# A helical minibinder against a VapC family toxin

The starting design was a 70-residue minibinder that laid its second and third helices against a largely helical surface of its target, a type II toxin-antitoxin system VapC family toxin from Candidatus Korarchaeota. All structures and binding outcomes described here were computed, and none was measured in an assay.

Target sequence: MTKKQRIHLDASALLSCILAKSHNKLQRKTDKDEVNYGNKLLYKLKNEKEKNSEIEVVISSEALGEILSKLLENNRDDKQGFVECMSALWDIFQELGPDYAPARKEANEIAIKIAEKDDRISFSDCQIAACALSDSDSVALVTTDKDLIESKVLTEIDKELREKEKRRGKLNITEYSD

Starting binder sequence: MIDEIFKIEVPNERKDEFYELALKAFDLYEDIKDSGDGADDRERVRHSIVEKLEEAFRELREIRRRRRRR

In silico complex, binder last:
Amino acid sequence: MTKKQRIHLDASALLSCILAKSHNKLQRKTDKDEVNYGNKLLYKLKNEKEKNSEIEVVISSEALGEILSKLLENNRDDKQGFVECMSALWDIFQELGPDYAPARKEANEIAIKIAEKDDRISFSDCQIAACALSDSDSVALVTTDKDLIESKVLTEIDKELREKEKRRGKLNITEYSD
Amino acid sequence: MIDEIFKIEVPNERKDEFYELALKAFDLYEDIKDSGDGADDRERVRHSIVEKLEEAFRELREIRRRRRRR
Repeated sequence: MTKKQRIHLDASALLSCILAKSHNKLQRKTDKDEVNYGNKLLYKLKNEKEKNSEIEVVISSEALGEILSKLLENNRDDKQGFVECMSALWDIFQELGPDYAPARKEANEIAIKIAEKDDRISFSDCQIAACALSDSDSVALVTTDKDLIESKVLTEIDKELREKEKRRGKLNITEYSD
Repeated sequence: MIDEIFKIEVPNERKDEFYELALKAFDLYEDIKDSGDGADDRERVRHSIVEKLEEAFRELREIRRRRRRR
């Protein structure tokens, strides 16, 4: 059986994709750079999935919760804005067919370890990162959060898991842009 | 109130049903105050919406798998 290559999206990356699809329908101003990033990410993921059937996009339960919180907050008193963002999320899920990743005991242990060692990372982000780290077939965690990208703690834990043969390869924590 | 959210059938490739879920979820969430007991209720509503979203997305993924095999 060929091994999957799983690409995890955090809430920041997913939000950019949502804005890329919805910005023209929102009454509020949107960040052009975030929209451009979201468009590039969506294009890259769609193309890679078309070229390689082993590629899967993954969204954890924690990332879904965080994105819902962001959408509710960003669209306070703006029901139509919220609906447009949720419509965009639906379209993204139809296009990418992501797998969801439920909370797991192994990931919680890793999340606690991250939180103890790197206080710049929120616990929600620790859980998202831990979900990716505990997924032995994951090849990337896609994020725009520089605290995640630059965390030496995450790199160290990834290396430890590879040395214990609990990960097939290195986890690339990146914006996933060309 | 929360039960009303979950009376909506999980969307089966139907975007209109997903829109209806989003509308009801927003109304419920916005009506709940975010202090005292309201903050706990808002978190419970948010979590319930996430669970419903997860169900919908699993169904969409399964439908896509069946279409690929054709």

On binder helix 2, Phe18 and Ala22 rested against target Met86, Phe26 lay against target Asp78, Lys79 and Phe82, and Asp27 formed a salt bridge with that lysine. On helix 3, Val50 and Phe57 covered a nonpolar stretch comprising target Leu64, Leu68, Leu89 and Phe93, while Arg58 and Arg61 reached a target strand at Tyr100 and Asp99.

Each mutant was made from, and compared with, the best design so far, called the reference.

## 1. A22E and R61K

Binder Ala22 had touched target Met86, and binder Arg61 had paired with target Asp99. The mutant scored far below the starting design and could not be placed reliably on the target. Pressing a carboxylate against methionine may have been costly, although the lysine swap could also have contributed.

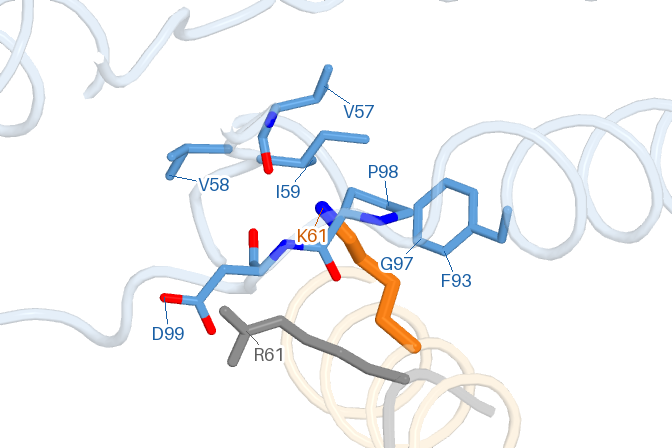
R61K overlaid on the earlier pose near target Phe93, Pro98 and Asp99, with the old side chain gray, the new one orange and target residues blue. Dashes in these pictures mark polar contacts in a single prediction; the discussion ignores those that don't recur across predictions.

## 2. A22Y, Y29V and F57V

In the binder, Ala22 had met target Met86, Tyr29 target Leu72, and Phe57 target Leu64, Leu89 and Phe93. The combination was a far poorer predicted binder, with no dependable bound arrangement. Crowding at position 22 and lost aromatic surface at the other sites were both plausible causes.

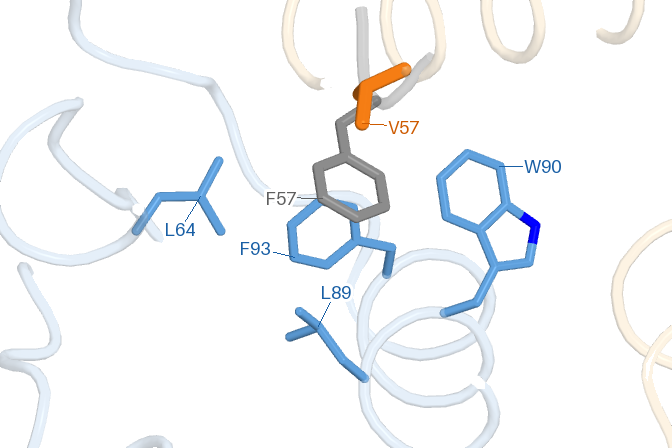
F57V among target Leu64, Leu89, Trp90 and Phe93.

## 3. R58V and R61Y

Binder Arg58 had lain against target Tyr100 and hydrogen-bonded to it, while binder Arg61 had formed the salt bridge to target Asp99. This mutant scored far above the starting design and became the reference.

Val58 kept the contact with target Tyr100. Tyr61 settled against target Phe93, Gly97 and Pro98 and hydrogen-bonded to the proline's backbone. Elsewhere, binder Tyr29 gained contact with target Glu73, and binder Lys15 lost its links to target Ser87 and Asp91. Tyrosine probably suited a site offering nonpolar surface beside an exposed backbone carbonyl, but the two swaps were not tested separately.

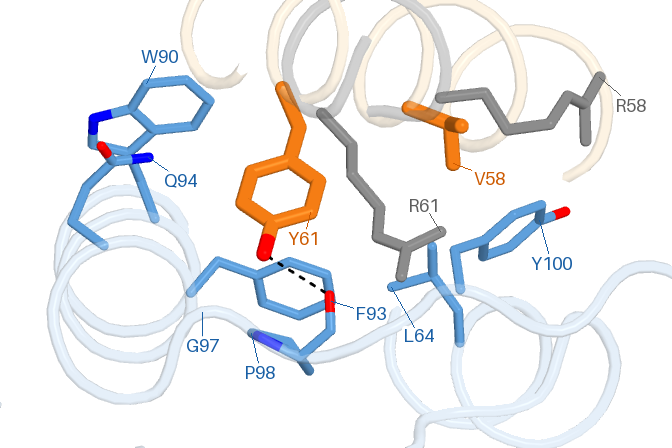
R61Y and R58V near target Phe93, Gly97, Pro98 and Tyr100, with the old binder laid onto the new pose.

## 4. F26W and Y61K

In the new reference, binder Phe26 touched target Asn75, Lys79 and Phe82, and binder Tyr61 occupied the site by target Pro98. Replacing both gave a much poorer predicted binder whose position was uncertain. Lysine presumably could not reproduce the flat packing surface of tyrosine, and the larger ring at 26 may have added strain.

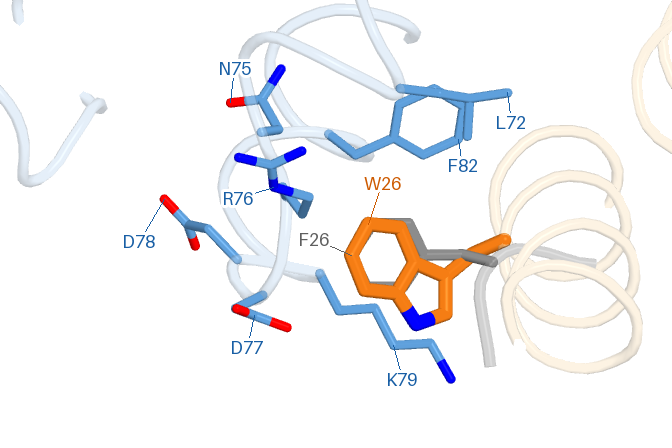
F26W beside target Asn75, Lys79 and Phe82.

## 5. L23N and I49M

Binder Leu23 had contacted target Lys79 and Val83, whereas binder Ile49 only grazed target Leu72. The mutant scored below the reference. Asn23 retained the lysine contact but lost the valine, and Met49 remained marginal. Exchanging leucine for a polar amide next to a hydrophobic side chain seemed the likelier cost.

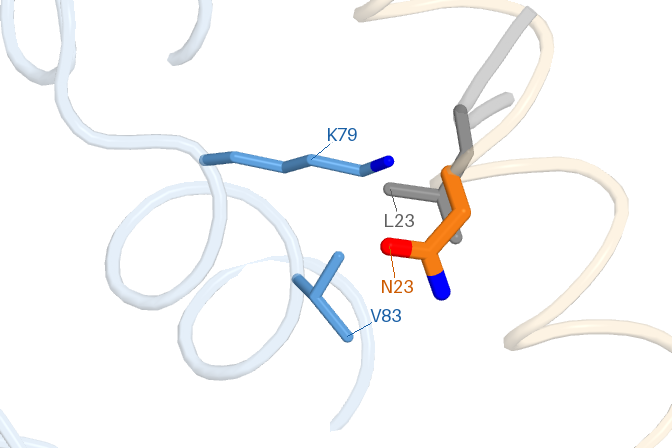
L23N with target Lys79 and Val83.

## 6. L23N, F26W and R64M

Binder Leu23 and Phe26 had shared target Lys79, and binder Arg64 had leaned on target Trp90. The result was a poorer predicted binder.

Asn23 again lacked contact with target Val83, and Met64 stayed against target Trp90. Trp26 extended to target Arg76 and Asp78, but binder Glu30 lost its hydrogen bond to the backbone of target Asp77. Wider coverage of this loop apparently did not offset the losses.

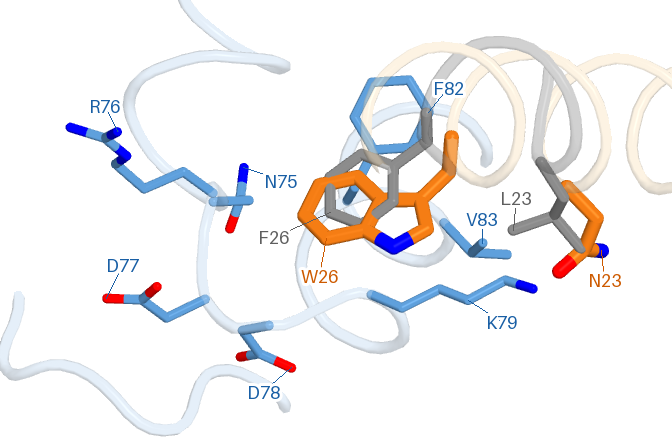
F26W and L23N near target Arg76, Asp78, Lys79, Phe82 and Val83.

## 7. F26W and R42K

Binder Phe26 had sat against target Asn75, Lys79 and Phe82, while binder Arg42 had no persistent partner. The pair scored below the reference.

Trp26 reached target Leu72, Arg76 and Asp78 and hydrogen-bonded to the backbone of target Asn75, while Lys42 stayed unengaged. As in the previous mutant, binder Tyr29 lost its packing against target Glu73. Since the lysine swap was conservative, the indole may have disturbed its neighbours more than its own contacts repaid.

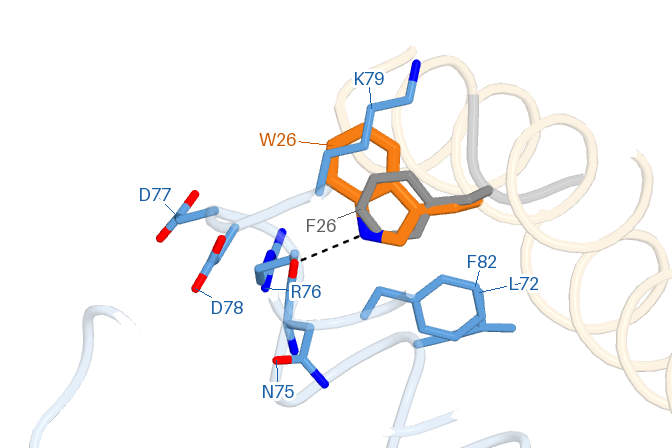
F26W with target Leu72, Asn75, Arg76 and Phe82.

## 8. R42I and E54L

Binder Arg42 had made no lasting contact. Binder Glu54 had hydrogen-bonded to target Ser61 and Tyr100 and touched target Leu64. This mutant was a far poorer predicted binder.

Leu54 kept only target Leu64, Ile42 found no partner, and binder Arg68 lost a hydrogen bond to target Gln94. The missing polar bonds may have mattered in this setting, or isoleucine may have unsettled helix 3. The contacts did not distinguish these explanations.

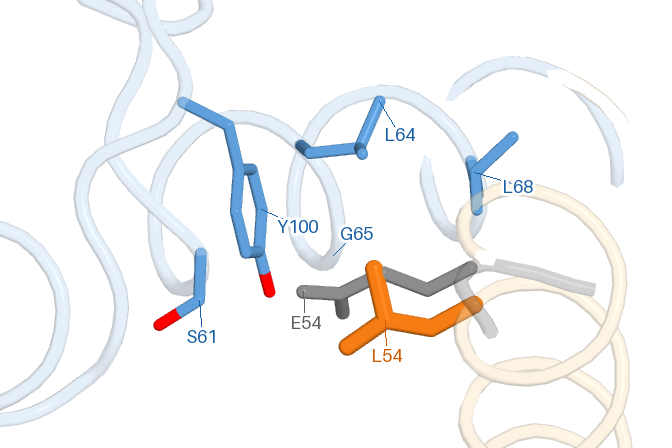
E54L near target Ser61, Leu64 and Tyr100.

## 9. F26L and V58F

Binder Phe26 had met target Asn75, Lys79 and Phe82, and binder Val58 had met target Tyr100. The mutant scored about level with the reference, which was retained. Leu26 held target Lys79 and Phe82 and traded Asn75 for Leu72, while Phe58 still touched target Tyr100. Both positions seemed to accept another hydrophobic shape, unless opposing effects cancelled.

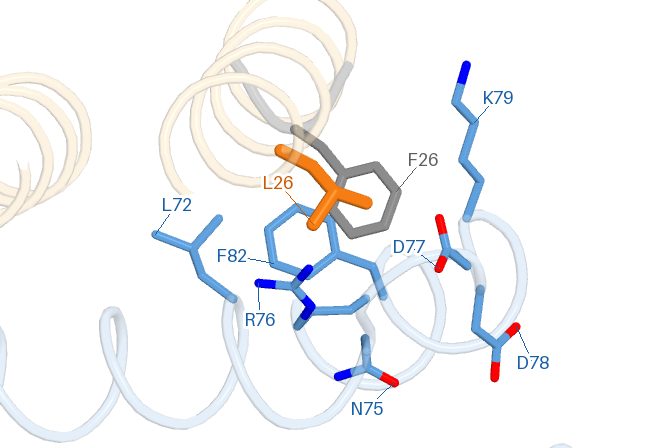
F26L beside target Leu72, Lys79 and Phe82.

## 10. R42Y, F57Y and Y61F

Binder Arg42 had been free of the target, Phe57 had nestled among target Leu89, Trp90 and Phe93, and Tyr61 had bonded to the backbone of target Pro98. Together the swaps scored far below the reference.

The binder shifted. Tyr42 engaged target Ser69 and Leu72, but Tyr57 touched only target Leu64, and Phe61 had no stable contact. Adding a hydroxyl in a nonpolar site while removing one that bound backbone probably dislodged this part of helix 3.

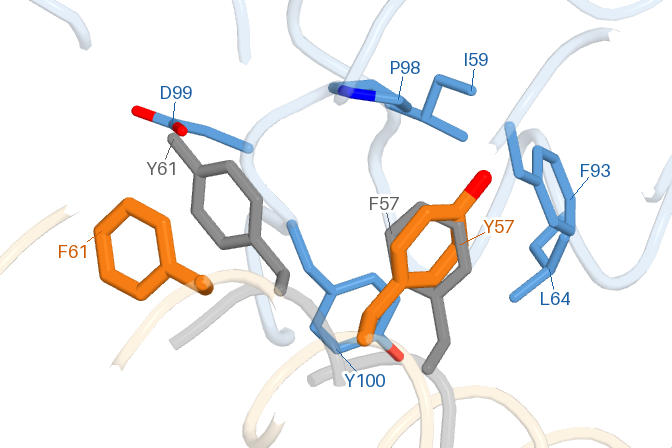
F57Y and Y61F near target Leu64, Phe93 and Pro98, with the old binder laid onto the new pose.

## 11. F26I and I49F

Binder Phe26 had rested on target Asn75, Lys79 and Phe82, and binder Ile49 had brushed target Leu72. A much poorer predicted binder resulted. In its altered pose, Ile26 touched target Leu72, Arg76 and Phe82, Phe49 had no regular partner, and binder Leu23 left target Lys79. Given the earlier tolerance of leucine, isoleucine's branching near the backbone may have fitted badly, though bulk at 49 was another candidate.

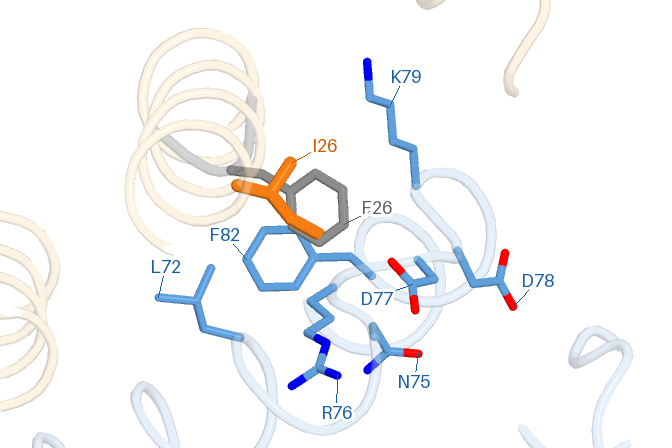
F26I with target Leu72, Arg76, Lys79 and Phe82.

## 12. R42Y, L53M and Y61L

Binder Arg42 had lacked a partner, Leu53 had just reached target Leu68, and Tyr61 had covered target Phe93, Gly97 and Pro98. The mutant scored far below the reference.

The pose moved, bringing binder helix 1 against the target strand. Met53 spread over target Leu68, Leu72, Phe82 and Met86, but Leu61 kept only target Phe93. Extra packing in the middle apparently could not replace the arrangement around the tyrosine and its backbone bond.

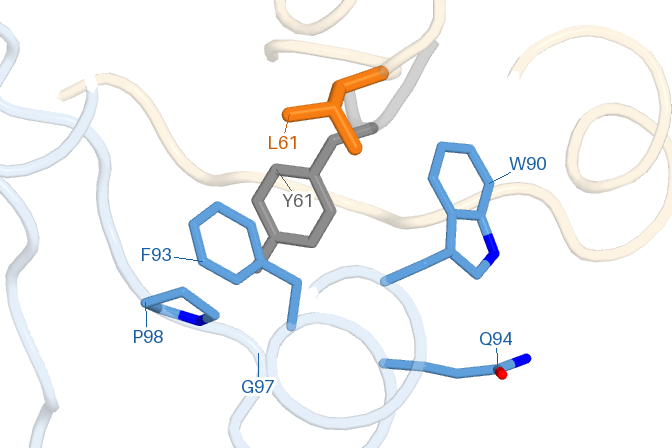
Y61L near target Phe93, Gly97 and Pro98.

## 13. V50T and Y61K

Binder Val50 had fitted against target Gly65, Leu68 and Ser69, and binder Tyr61 against target Phe93, Gly97 and Pro98. The mutant was a far poorer predicted binder, and no trustworthy pose emerged. Loss of the tyrosine was a likely cause, consistent with its other replacements, although threonine also added polarity beside a target leucine.

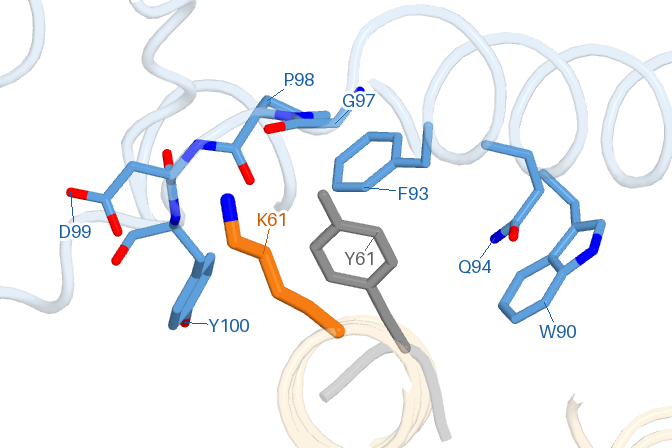
Y61K overlaid on the earlier pose beside target Phe93, Gly97 and Pro98.

## 14. E54I and V58A

Binder Glu54 had hydrogen-bonded to target Ser61 and Tyr100, and binder Val58 had touched the same tyrosine. These swaps scored below the reference. Ile54 lay against target Leu64 and Gly65 without the hydrogen bonds, and Ala58 still reached target Tyr100. Isoleucine's packing may have been insufficient compensation, particularly with less nonpolar surface at 58.

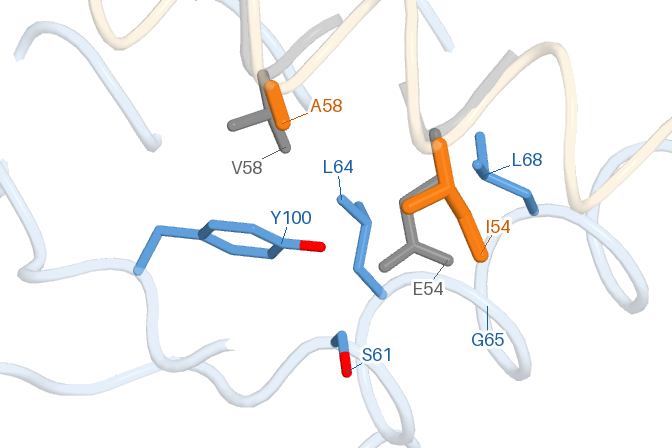
E54I and V58A with target Ser61, Leu64, Gly65 and Tyr100.

## 15. K15A and F26S

Binder Lys15 had lain along target Trp90, and binder Phe26 against target Asn75, Lys79 and Phe82. Shortening both produced a poorer predicted binder. The binder repositioned, placing Ala15 by target Lys79 and Ser26 by target Leu68. Such different partners suggested that one or both larger side chains had helped hold helix 2 in register.

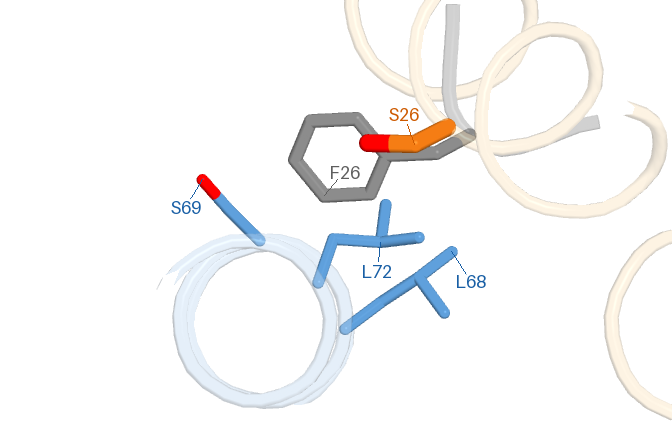
F26S near target Leu68, Ser69 and Leu72, with the old binder laid onto the new pose.

## 16. Y29N and E62W

Binder Tyr29 had covered target Leu72 and Glu73, hydrogen-bonding to the latter, while binder Glu62 had skimmed target Tyr100. The mutant scored far below the reference.

Trp62 made broad contact, including target Ile59, Leu64, Phe93 and Tyr100, and bonded to the backbone of target Pro98. However, Asn29 scarcely reached target Leu72, and binder Leu60 left target Trp90. Asparagine was probably too short to substitute for tyrosine, and accommodating the indole may have disrupted existing packing.

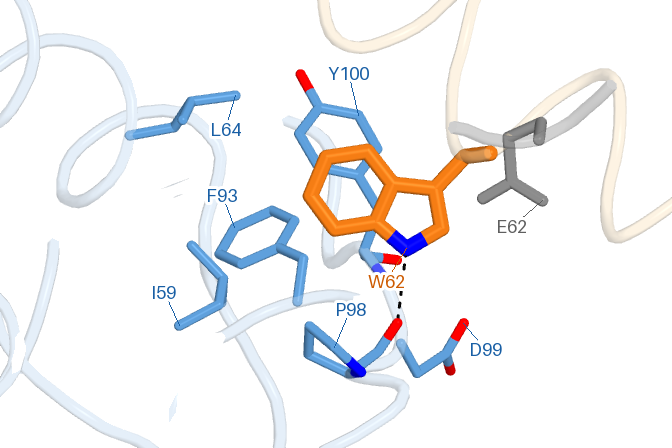
E62W among target Ile59, Leu64, Phe93, Pro98 and Tyr100.

## 17. F26P and F57W

Binder Phe26 had occupied the site by target Phe82, and binder Phe57 the site formed by target Leu89, Trp90 and Phe93. This was a much poorer predicted binder, without a credible placement. Proline, which lacks a backbone amide hydrogen, probably distorted helix 2, and tryptophan may have overfilled its site.

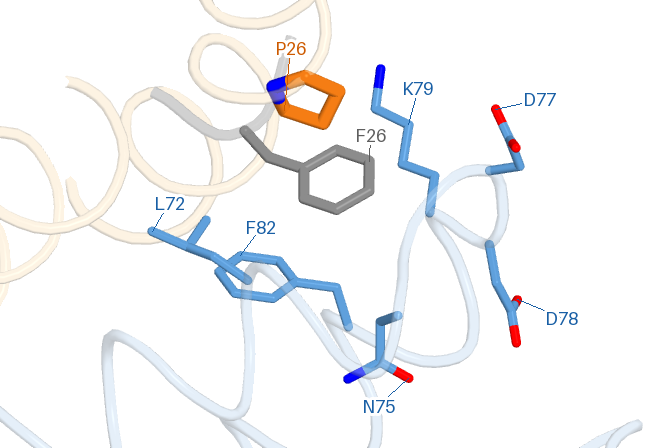
F26P overlaid on the earlier pose near target Asn75, Lys79 and Phe82.

## 18. F6S, E54L and R64M

Binder Phe6, in helix 1, had no consistent target contact. Binder Glu54 had bonded to target Ser61 and Tyr100, and binder Arg64 had rested on target Trp90. The mutant scored above the reference and replaced it.

Leu54 met target Leu64 and Leu68, Ser6 remained unengaged, and Met64 only brushed target Trp90 and Gln94. Binder Phe18 and Tyr19 both gained contact with that tryptophan. Better nonpolar packing in these regions could explain the gain. Because E54L had also appeared in the far poorer mutant 8, the accompanying swaps evidently mattered, and leucine alone could not be credited.

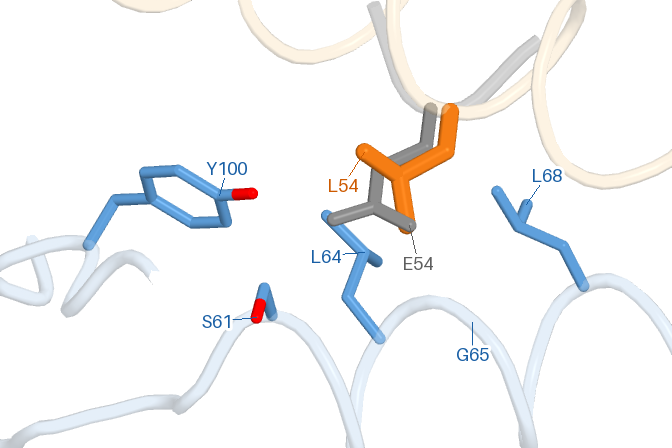
E54L beside target Ser61, Leu64, Leu68 and Tyr100.

## The final design and the target's preferences

Mutant 18 was the best design overall and a far better predicted binder than the start. It carried R58V and R61Y together with F6S, E54L and R64M, and its interface was modelled with confidence.

Final binder sequence: MIDEISKIEVPNERKDEFYELALKAFDLYEDIKDSGDGADDRERVRHSIVEKLLEAFVELYEIMRRRRRR

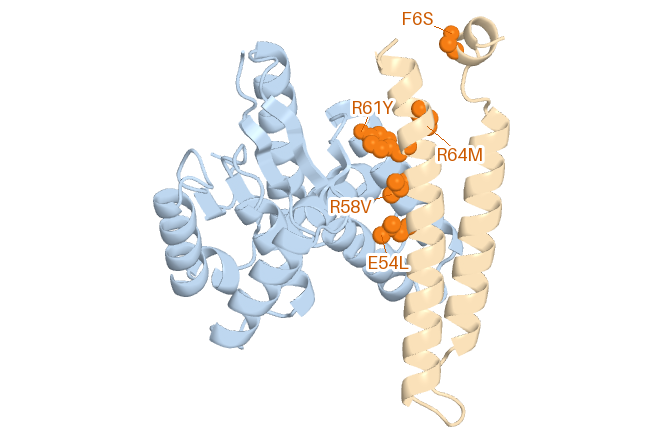
The whole final complex, with the target pale blue, the binder pale orange and side chains that differ from the start as orange spheres.

The predictions favored a hydrophobic centre with a hydrogen-bonding tyrosine toward each end. Binder Phe18, Tyr19, Phe57 and Leu60 gathered around target Trp90, while binder Leu53 and Leu54 covered target Leu68. At one end, binder Tyr61 combined ring packing on target Phe93 with a bond to the backbone of target Pro98, and every mutant replacing it scored far lower. At the other, binder Tyr29 joined target Leu72 and Glu73. Around the rim, binder Asp27, Lys33 and Arg65 paired with target Lys79, Asp77 and Asp99, respectively.

The favored designs also had alanine at binder position 22, leucine at 23, phenylalanine or leucine at 26, and valine or phenylalanine at 58. Position 54 took glutamate or, depending on the other swaps, leucine. Since swaps always came in groups, the things to avoid remained inferences: charge or bulk at 22, small polar residues at 23, 26 or 29, tryptophan, isoleucine or proline at 26, and replacement of Phe57 or Tyr61. Larger side chains that gained contacts while displacing established ones were generally disfavored.